Designing a minibinder against a SnoaL-like polyketide cyclase

Target, a SnoaL-like polyketide cyclase from Erysiphaceae: MVKNFYSPSSHKTTFLAYIEALNTHKPQTSTLDLSNYMHSELTVNNETYTLSEYETSLLKLMNAASDFHISVQKLVVEGPTVATRFLVTCTPEKQYMGYPPNGKRIEYAEHVFYRFNGTKCCEISALIDIRAVKRQLGDK

Starting binder, 65 residues: EIKVSDLLITSNEMVSLIFVEAFADQIKASPDDDSEEIRALRERLKERIERMNPMQKLFLKILLS

Modelled complex:
Amino acid sequence: MVKNFYSPSSHKTTFLAYIEALNTHKPQTSTLDLSNYMHSELTVNNETYTLSEYETSLLKLMNAASDFHISVQKLVVEGPTVATRFLVTCTPEKQYMGYPPNGKRIEYAEHVFYRFNGTKCCEISALIDIRAVKRQLGDK
Amino acid sequence: EIKVSDLLITSNEMVSLIFVEAFADQIKASPDDDSEEIRALRERLKERIERMNPMQKLFLKILLS
């Protein structure tokens, strides 16, 4: 028996596959292709971007730390929405969110809401614990 | 010397700055590119900078210096 419908479990599966794609990406000079997870245009915090613009911005952040990793700590799915808390860990080798590297491994939380339209995400609302980043990189 | 640690920035301001910095870097990497894609990116960058509040503009100036 085969079921063909959009459900909370299919959005969960897509989201987790997206995170895995980020965690296993080999950045250096390669592009980041998120077209299996995201629409060709999406909003991030009420601003519209093409997928290429989103990919480029995310890749720049990921390339600043070769050990960039996302750990999903909490996940709630309600209708077309995936709400998550994840922990980012990395040891920046380049300027990271405006802060110069200081050799420290840092960790900070993000709370992010992803809204799906069909099988792909079209809207992202993100809060980043900037104070944690500032405290860990801004304190020498 | 200018220190980013002296600036207060919110999460939303930082998310916006991450994109703007990436746009600026992409434009710098393509100085002679006159494609529609790069022209659109320059226009989007100008629009984003015009909407920045004073703290974001100061932070961006430090980042790009």
């Amino acid at each position: 028996m085969v079921k063909n419908f959009y459900s909370p479990s299919s959005h969960k599966t897509t989201f987790l596959a997206y995170i895995e794609a980020l965690n296993t990406h080999k950045p250096q000079t390669s592009t980041l292709d998120l077209s299996n997870y995201m629409h060709s245009e999406l909003t991030v915090n009420n601003e519209t971007y093409t997928l290429s613009e989103y990919e480029t911005s995310l890749l720049k952040l990921m390339n600043a730390a070769s050990d960039f990793h996302i750990s999903v700590q909490k996940l709630v799915v309600e209708g077309p929405t995936v709400a998550t808390r994840f922990l980012v860990t990395c040891t920046p080798e380049k300027q990271y969110m405006g802060y110069p590297p200081n050799g420290k491994r840092i960790e900070y939380a993000e709370h992010v809401f992803y809204r799906f339209n069909g099988t792909k995400c079209c809207e992202i609302s993100a809060l980043i614990d900037i104070r944690a980043v500032k405290r860990q990189l801004g304190d020498k | 010397e200018i220190k980013v640690s002296d600036l207060l920035i919110t999460s939303n301001e930082m998310v916006s700055l991450i994109f703007v910095e990436a746009f600026a870097d992409q434009i710098k990497a393509s100085p002679d590119d006159d494609s529609e894609e790069i022209r659109a990116l320059r226009e989007r960058l100008k629009e984003r900078i015009e909407r920045m509040n004073p703290m974001q503009k100061l932070f961006l100036k430090i980042l790009l210096s």

The site on the target spans strands (Val44, Glu47 to Tyr49, Ala126 to Ile128), helices (including Glu53, Ser57, Lys60 and Ile130) and loops (Asn45, Gln95, Met97 to Pro100). The binder lays helix 1 across it, while helix 2 brings arginines to the target's Glu47 and Glu53, and helix 3 rests against the target's Gly98. All structures and binding effects described here are computed, not measured. Each trial mutates the best design so far, called the incumbent.

1. The Thr10→Met variant shows reduced predicted binding to the target. Thr10, in a binder loop just before helix 1, only grazes the target's Ile130. With methionine, no reliable bound arrangement emerges. The longer side chain may be hard to accommodate, but so faint a contact does not explain the loss.

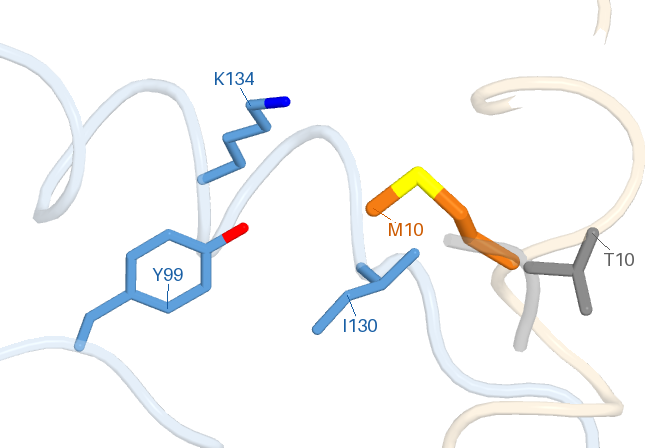
Thr10→Met, with the old side chain in gray, the new one in orange, and target residues Tyr99, Ile130 and Lys134 in blue. These views use one predicted model apiece and draw its polar contacts as dashes; some don't hold up in repeat predictions, and the text doesn't count them.

2. The Leu7→Tyr variant, set against the incumbent, is predicted to be a weaker binder. Leu7, in a binder loop, hydrogen-bonds through its backbone to the target's Lys134. The variant cannot be placed on the target with confidence. Tyrosine has the same backbone groups, so that bond offers no direct explanation.

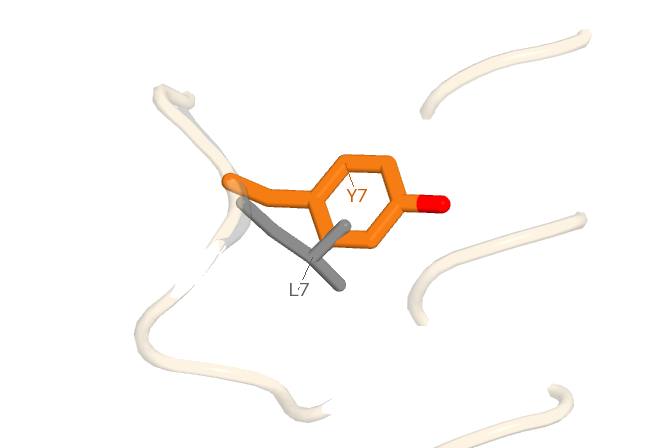
Leu7→Tyr, with no target residue close enough to draw.

3. If the binder undergoes Ser11→Phe, its complex with the target is expected to form less readily. Ser11, in binder helix 1, sits against the target's Leu127 and Ile128 and hydrogen-bonds to the backbone of Ile128. The variant's placement is uncertain. Phenylalanine has no hydroxyl, and its ring probably crowds the target strand.

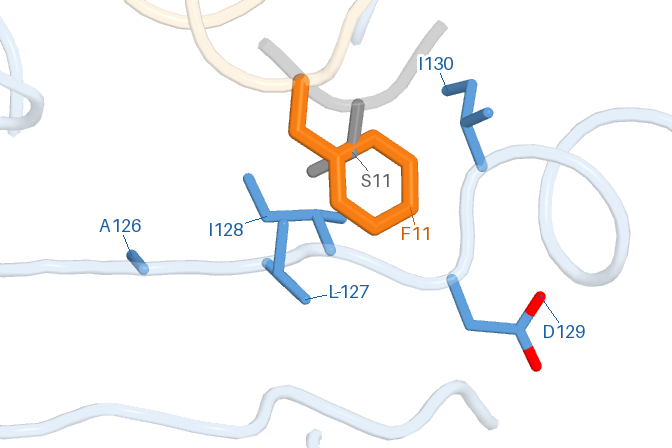
Ser11→Phe beside target residues Ala126 to Ile130.

4. Carrying Val4→Ile, the binder is predicted to attach with about equal firmness. Valine in this binder loop rests on the target's Tyr99, and the larger isoleucine also reaches Gly98. Elsewhere, binder Arg48 stops packing against target Glu47. The added reach brings no net benefit, so valine stays.

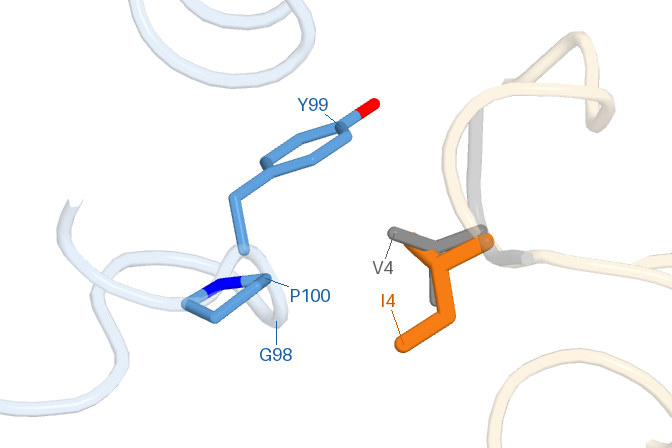
Val4→Ile with target residues Gly98, Tyr99 and Pro100.

5. If Asp25→Tyr is made, the binder is expected to bind the target worse. Asp25, in binder helix 1, forms a salt bridge with the target's Lys60. Neutral tyrosine cannot replace that charge pairing, which may be why the variant has no well-defined position on the target.

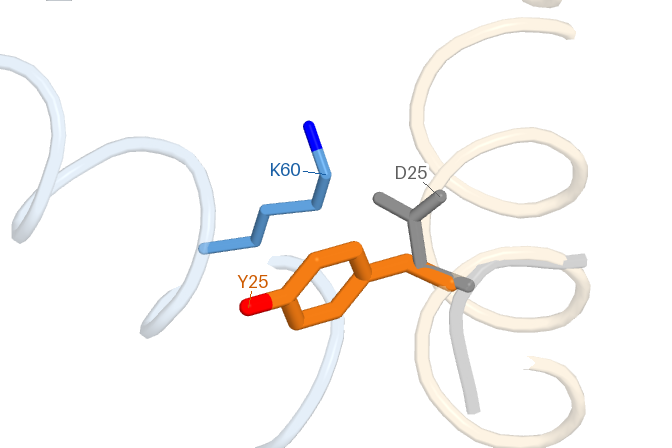
Asp25→Tyr with the target's Lys60.

6. The Arg51→Met variant shows essentially unchanged computed binding. Arg51, in binder helix 2, forms a salt bridge with the target's Glu47, whereas methionine finds no lasting partner. Binder Arg48 also loses its packing against that glutamate. This salt bridge appears dispensable, but removing it gains nothing, and the incumbent stands.

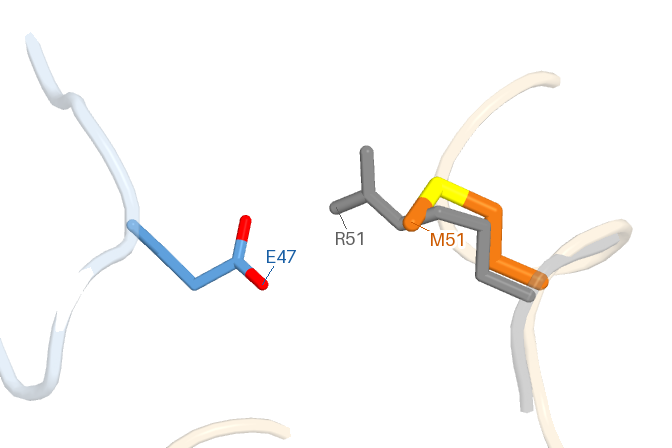
Arg51→Met with the target's Glu47.

7. The Ser11→Ile variant, set against the incumbent, is predicted to be a far weaker binder. Serine's close fit against the target's Leu127 and Ile128 gives way to an uncertain complex. Isoleucine branches right beside the backbone and, like phenylalanine, lacks a hydroxyl. Both results suggest that this spot needs a small residue able to hydrogen-bond, though they do not separate size from polarity.

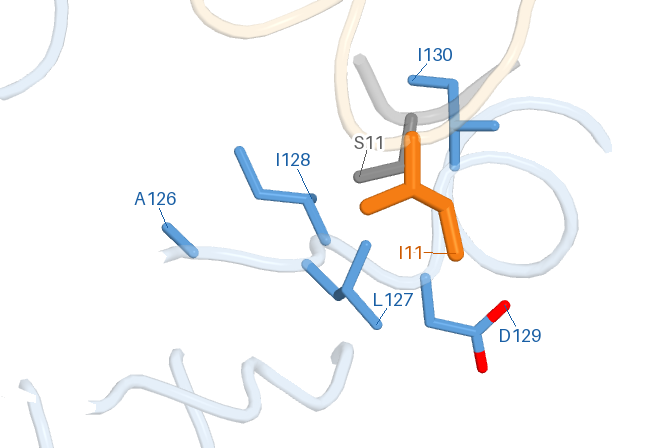
Ser11→Ile beside target residues Ala126 to Ile130.

8. If the binder undergoes Arg48→Phe, the complex is expected to form less readily. From binder helix 2, Arg48 lies against the target's Glu47 and Tyr49 and hydrogen-bonds to the tyrosine. No trustworthy arrangement is found for the variant. A phenyl ring offers neither a hydrogen-bond donor nor a positive charge, which probably matters beside these polar groups.

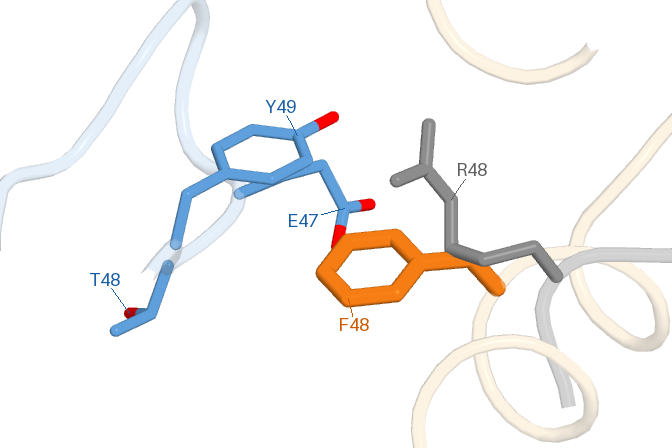
Arg48→Phe, laid onto the earlier design's pose, with target residues Glu47, Thr48 and Tyr49.

9. Carrying Leu7→Gln, the binder is predicted to attach less firmly. As with tyrosine, the complex is too uncertain to show whether the backbone bond to the target's Lys134 survives. Both replacements add a polar group, so this binder loop may prefer a nonpolar side chain.

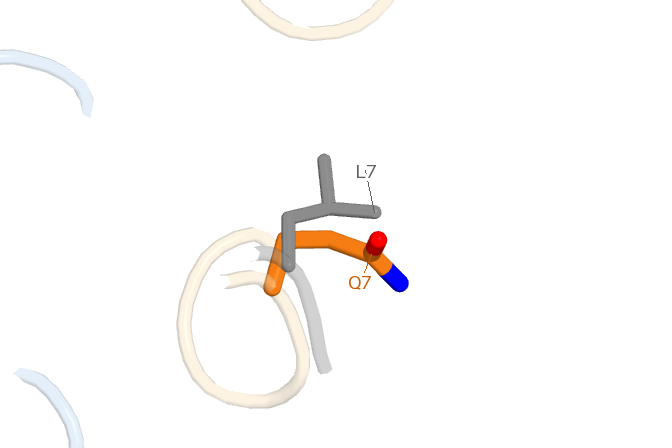
Leu7→Gln, with no target residue near enough to show.

10. If Leu7→Phe is made, the binder is expected to bind about equally well. Phenylalanine only brushes the target's Lys134, without the backbone bond. Binder Ala22 gains contact with target Thr56, and binder Leu63 gains a backbone hydrogen bond to target Gln95. Packing is lost between binder Arg48 and target Glu47, and between binder Phe59 and target Gly98. Phenylalanine differs from tyrosine only by a hydroxyl, so nonpolar character seems more important here than size. Leucine is retained.

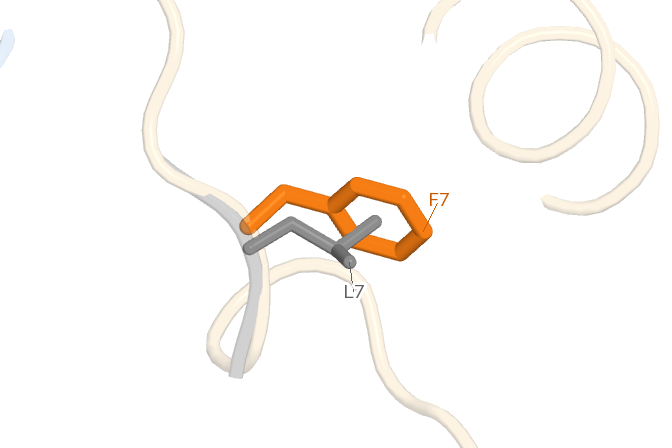
Leu7→Phe, with no target residue within drawing range.

11. The Glu47→Lys variant shows about the same predicted binding. This is the binder's own Glu47, in helix 2, and neither it nor lysine keeps a contact with the target. Binder Arg44 loses its hydrogen bond to the backbone of target Thr48, and binder Arg48 its packing against target Glu47. The charge reversal is probably tolerated because it lies outside the contact surface, but it is not carried forward.

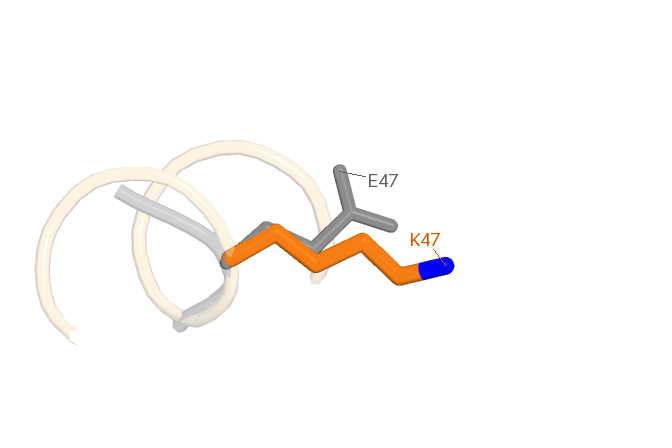
Binder Glu47→Lys, with no target residue close enough to draw.

12. The Met14→Gln variant, set against the incumbent, is computed to be a weaker binder. Met14, in binder helix 1, nestles against the target's Met97 and Ile130. The variant has no dependable placement. Glutamine is similar in length, but its amide is probably costly to bury among these nonpolar neighbors.

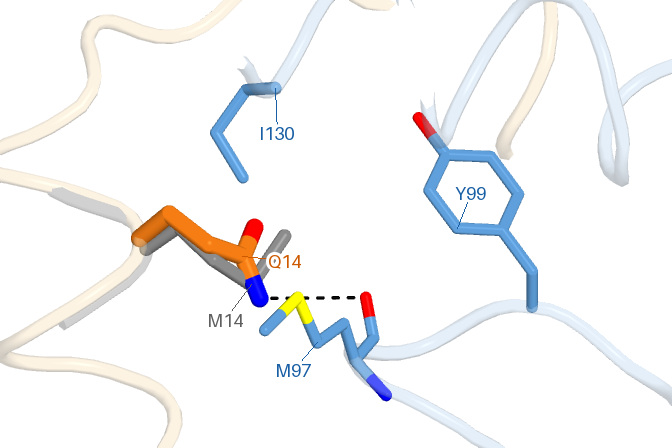
Met14→Gln with target residues Met97, Tyr99 and Ile130.

13. If the binder undergoes Met14→Tyr, the complex is predicted to form less readily. Methionine's fit against the target's Met97 and Ile130 again gives way to an ill-defined complex. Tyrosine offers hydrophobic surface, but it is bulky, rigid and polar at the tip. Taken with glutamine, it suggests a preference for a flexible, nonpolar chain.

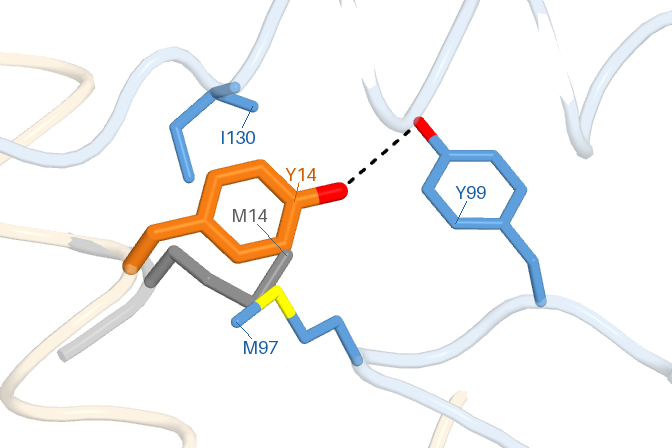
Met14→Tyr with target residues Met97, Tyr99 and Ile130.

14. Carrying Thr10→Ser, the binder is expected to attach about as firmly as before. Serine, like threonine, makes only glancing contact with the target's Ile130. Given the methionine result, a small hydroxyl-bearing residue seems to suit this binder loop, with or without the methyl group. The starting design remains the incumbent.

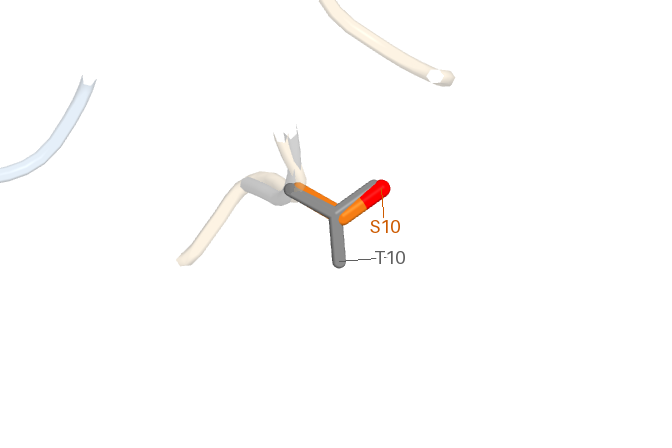
Thr10→Ser, with no target residue near enough to show.

15. If Ile18→Met is made, the binder is predicted to bind better. Both residues, in binder helix 1, lie against the target's Met97. Binder Ala22 gains contact with target Thr56, while binder Glu21 loses its hydrogen bond to target Gln95. Binder Arg48 and Phe59 stop packing against target Glu47 and Gly98, respectively. Unbranched methionine may settle more easily into the interface, though the contacts do not clearly explain the gain. This variant becomes the incumbent.

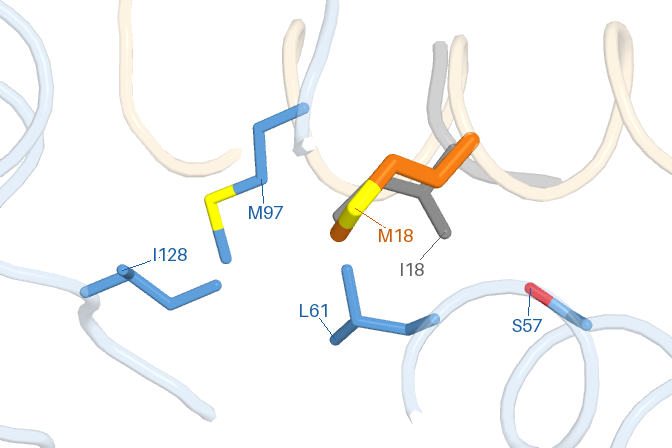
Ile18→Met with target residues Ser57, Leu61, Met97 and Ile128.

16. The Glu21→Met variant shows greatly improved predicted binding. In the incumbent, Glu21 of binder helix 1 rests against the target's Lys60 and forms a salt bridge with it. Methionine instead lies on the target's Met97 and Gly98. Binder Met18 now reaches target Leu61, binder Arg44 packs against target Glu53, and binder Arg48 forms a salt bridge with target Glu47. Extending the nonpolar cluster around the target's Met97 probably outweighs the lost charge pair. The mutation joins Met18 in the incumbent.

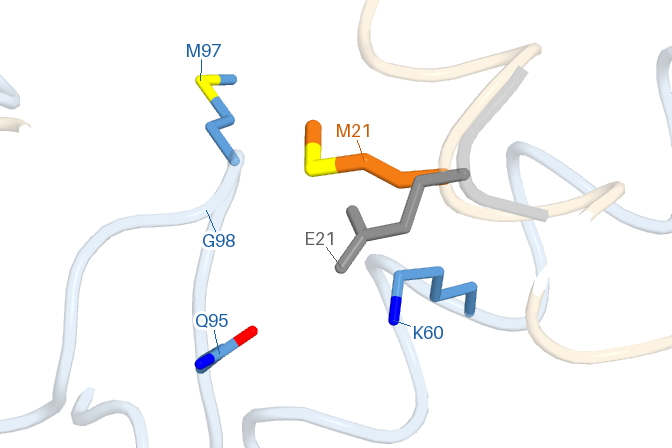
Glu21→Met with target residues Lys60, Gln95, Met97 and Gly98.

17. The Leu63→His variant, set against the incumbent, is predicted to be a roughly equivalent binder. In binder helix 3, leucine touches the target's Gly98, whereas histidine hydrogen-bonds to the target's Gln95. The polar contact seems to offset the lost packing and no more, so leucine stays.

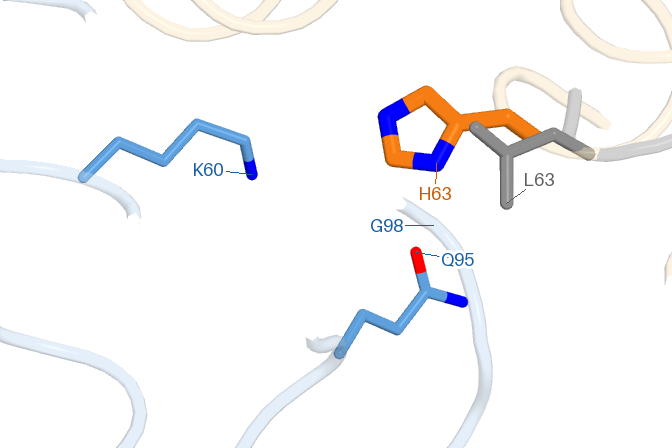
Leu63→His with target residues Lys60, Gln95 and Gly98.

The best design overall carries Ile18→Met + Glu21→Met. Its interface is modelled with confidence, and it is predicted to bind far better than the starting binder.

Final sequence: EIKVSDLLITSNEMVSLMFVMAFADQIKASPDDDSEEIRALRERLKERIERMNPMQKLFLKILLS

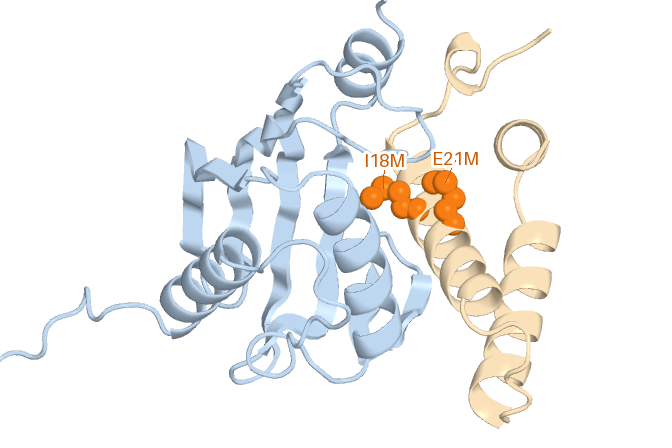
The final complex, with the target in pale blue, the binder in pale orange, and the side chains from Ile18→Met + Glu21→Met as orange spheres.

For this target, the predictions favor a binder whose helix 1 carries most of the interface, with flexible, nonpolar methionines at positions 14, 18 and 21 around the target's Met97. Binder Phe19 and Phe23 cover the region around the target's Tyr49, although no trial tests them. Among polar residues, the predictions favor a small serine at binder position 11 for the backbone of target Ile128, aspartate at 25 for target Lys60, and arginine at 48 for target Glu47 and Tyr49. Binder positions 4, 47, 51 and 63 tolerate the replacements tried. The predictions argue against large hydrophobic residues at binder positions 10 and 11, polar groups at 7 and 14, and aromatic rings in place of the charges at 25 and 48.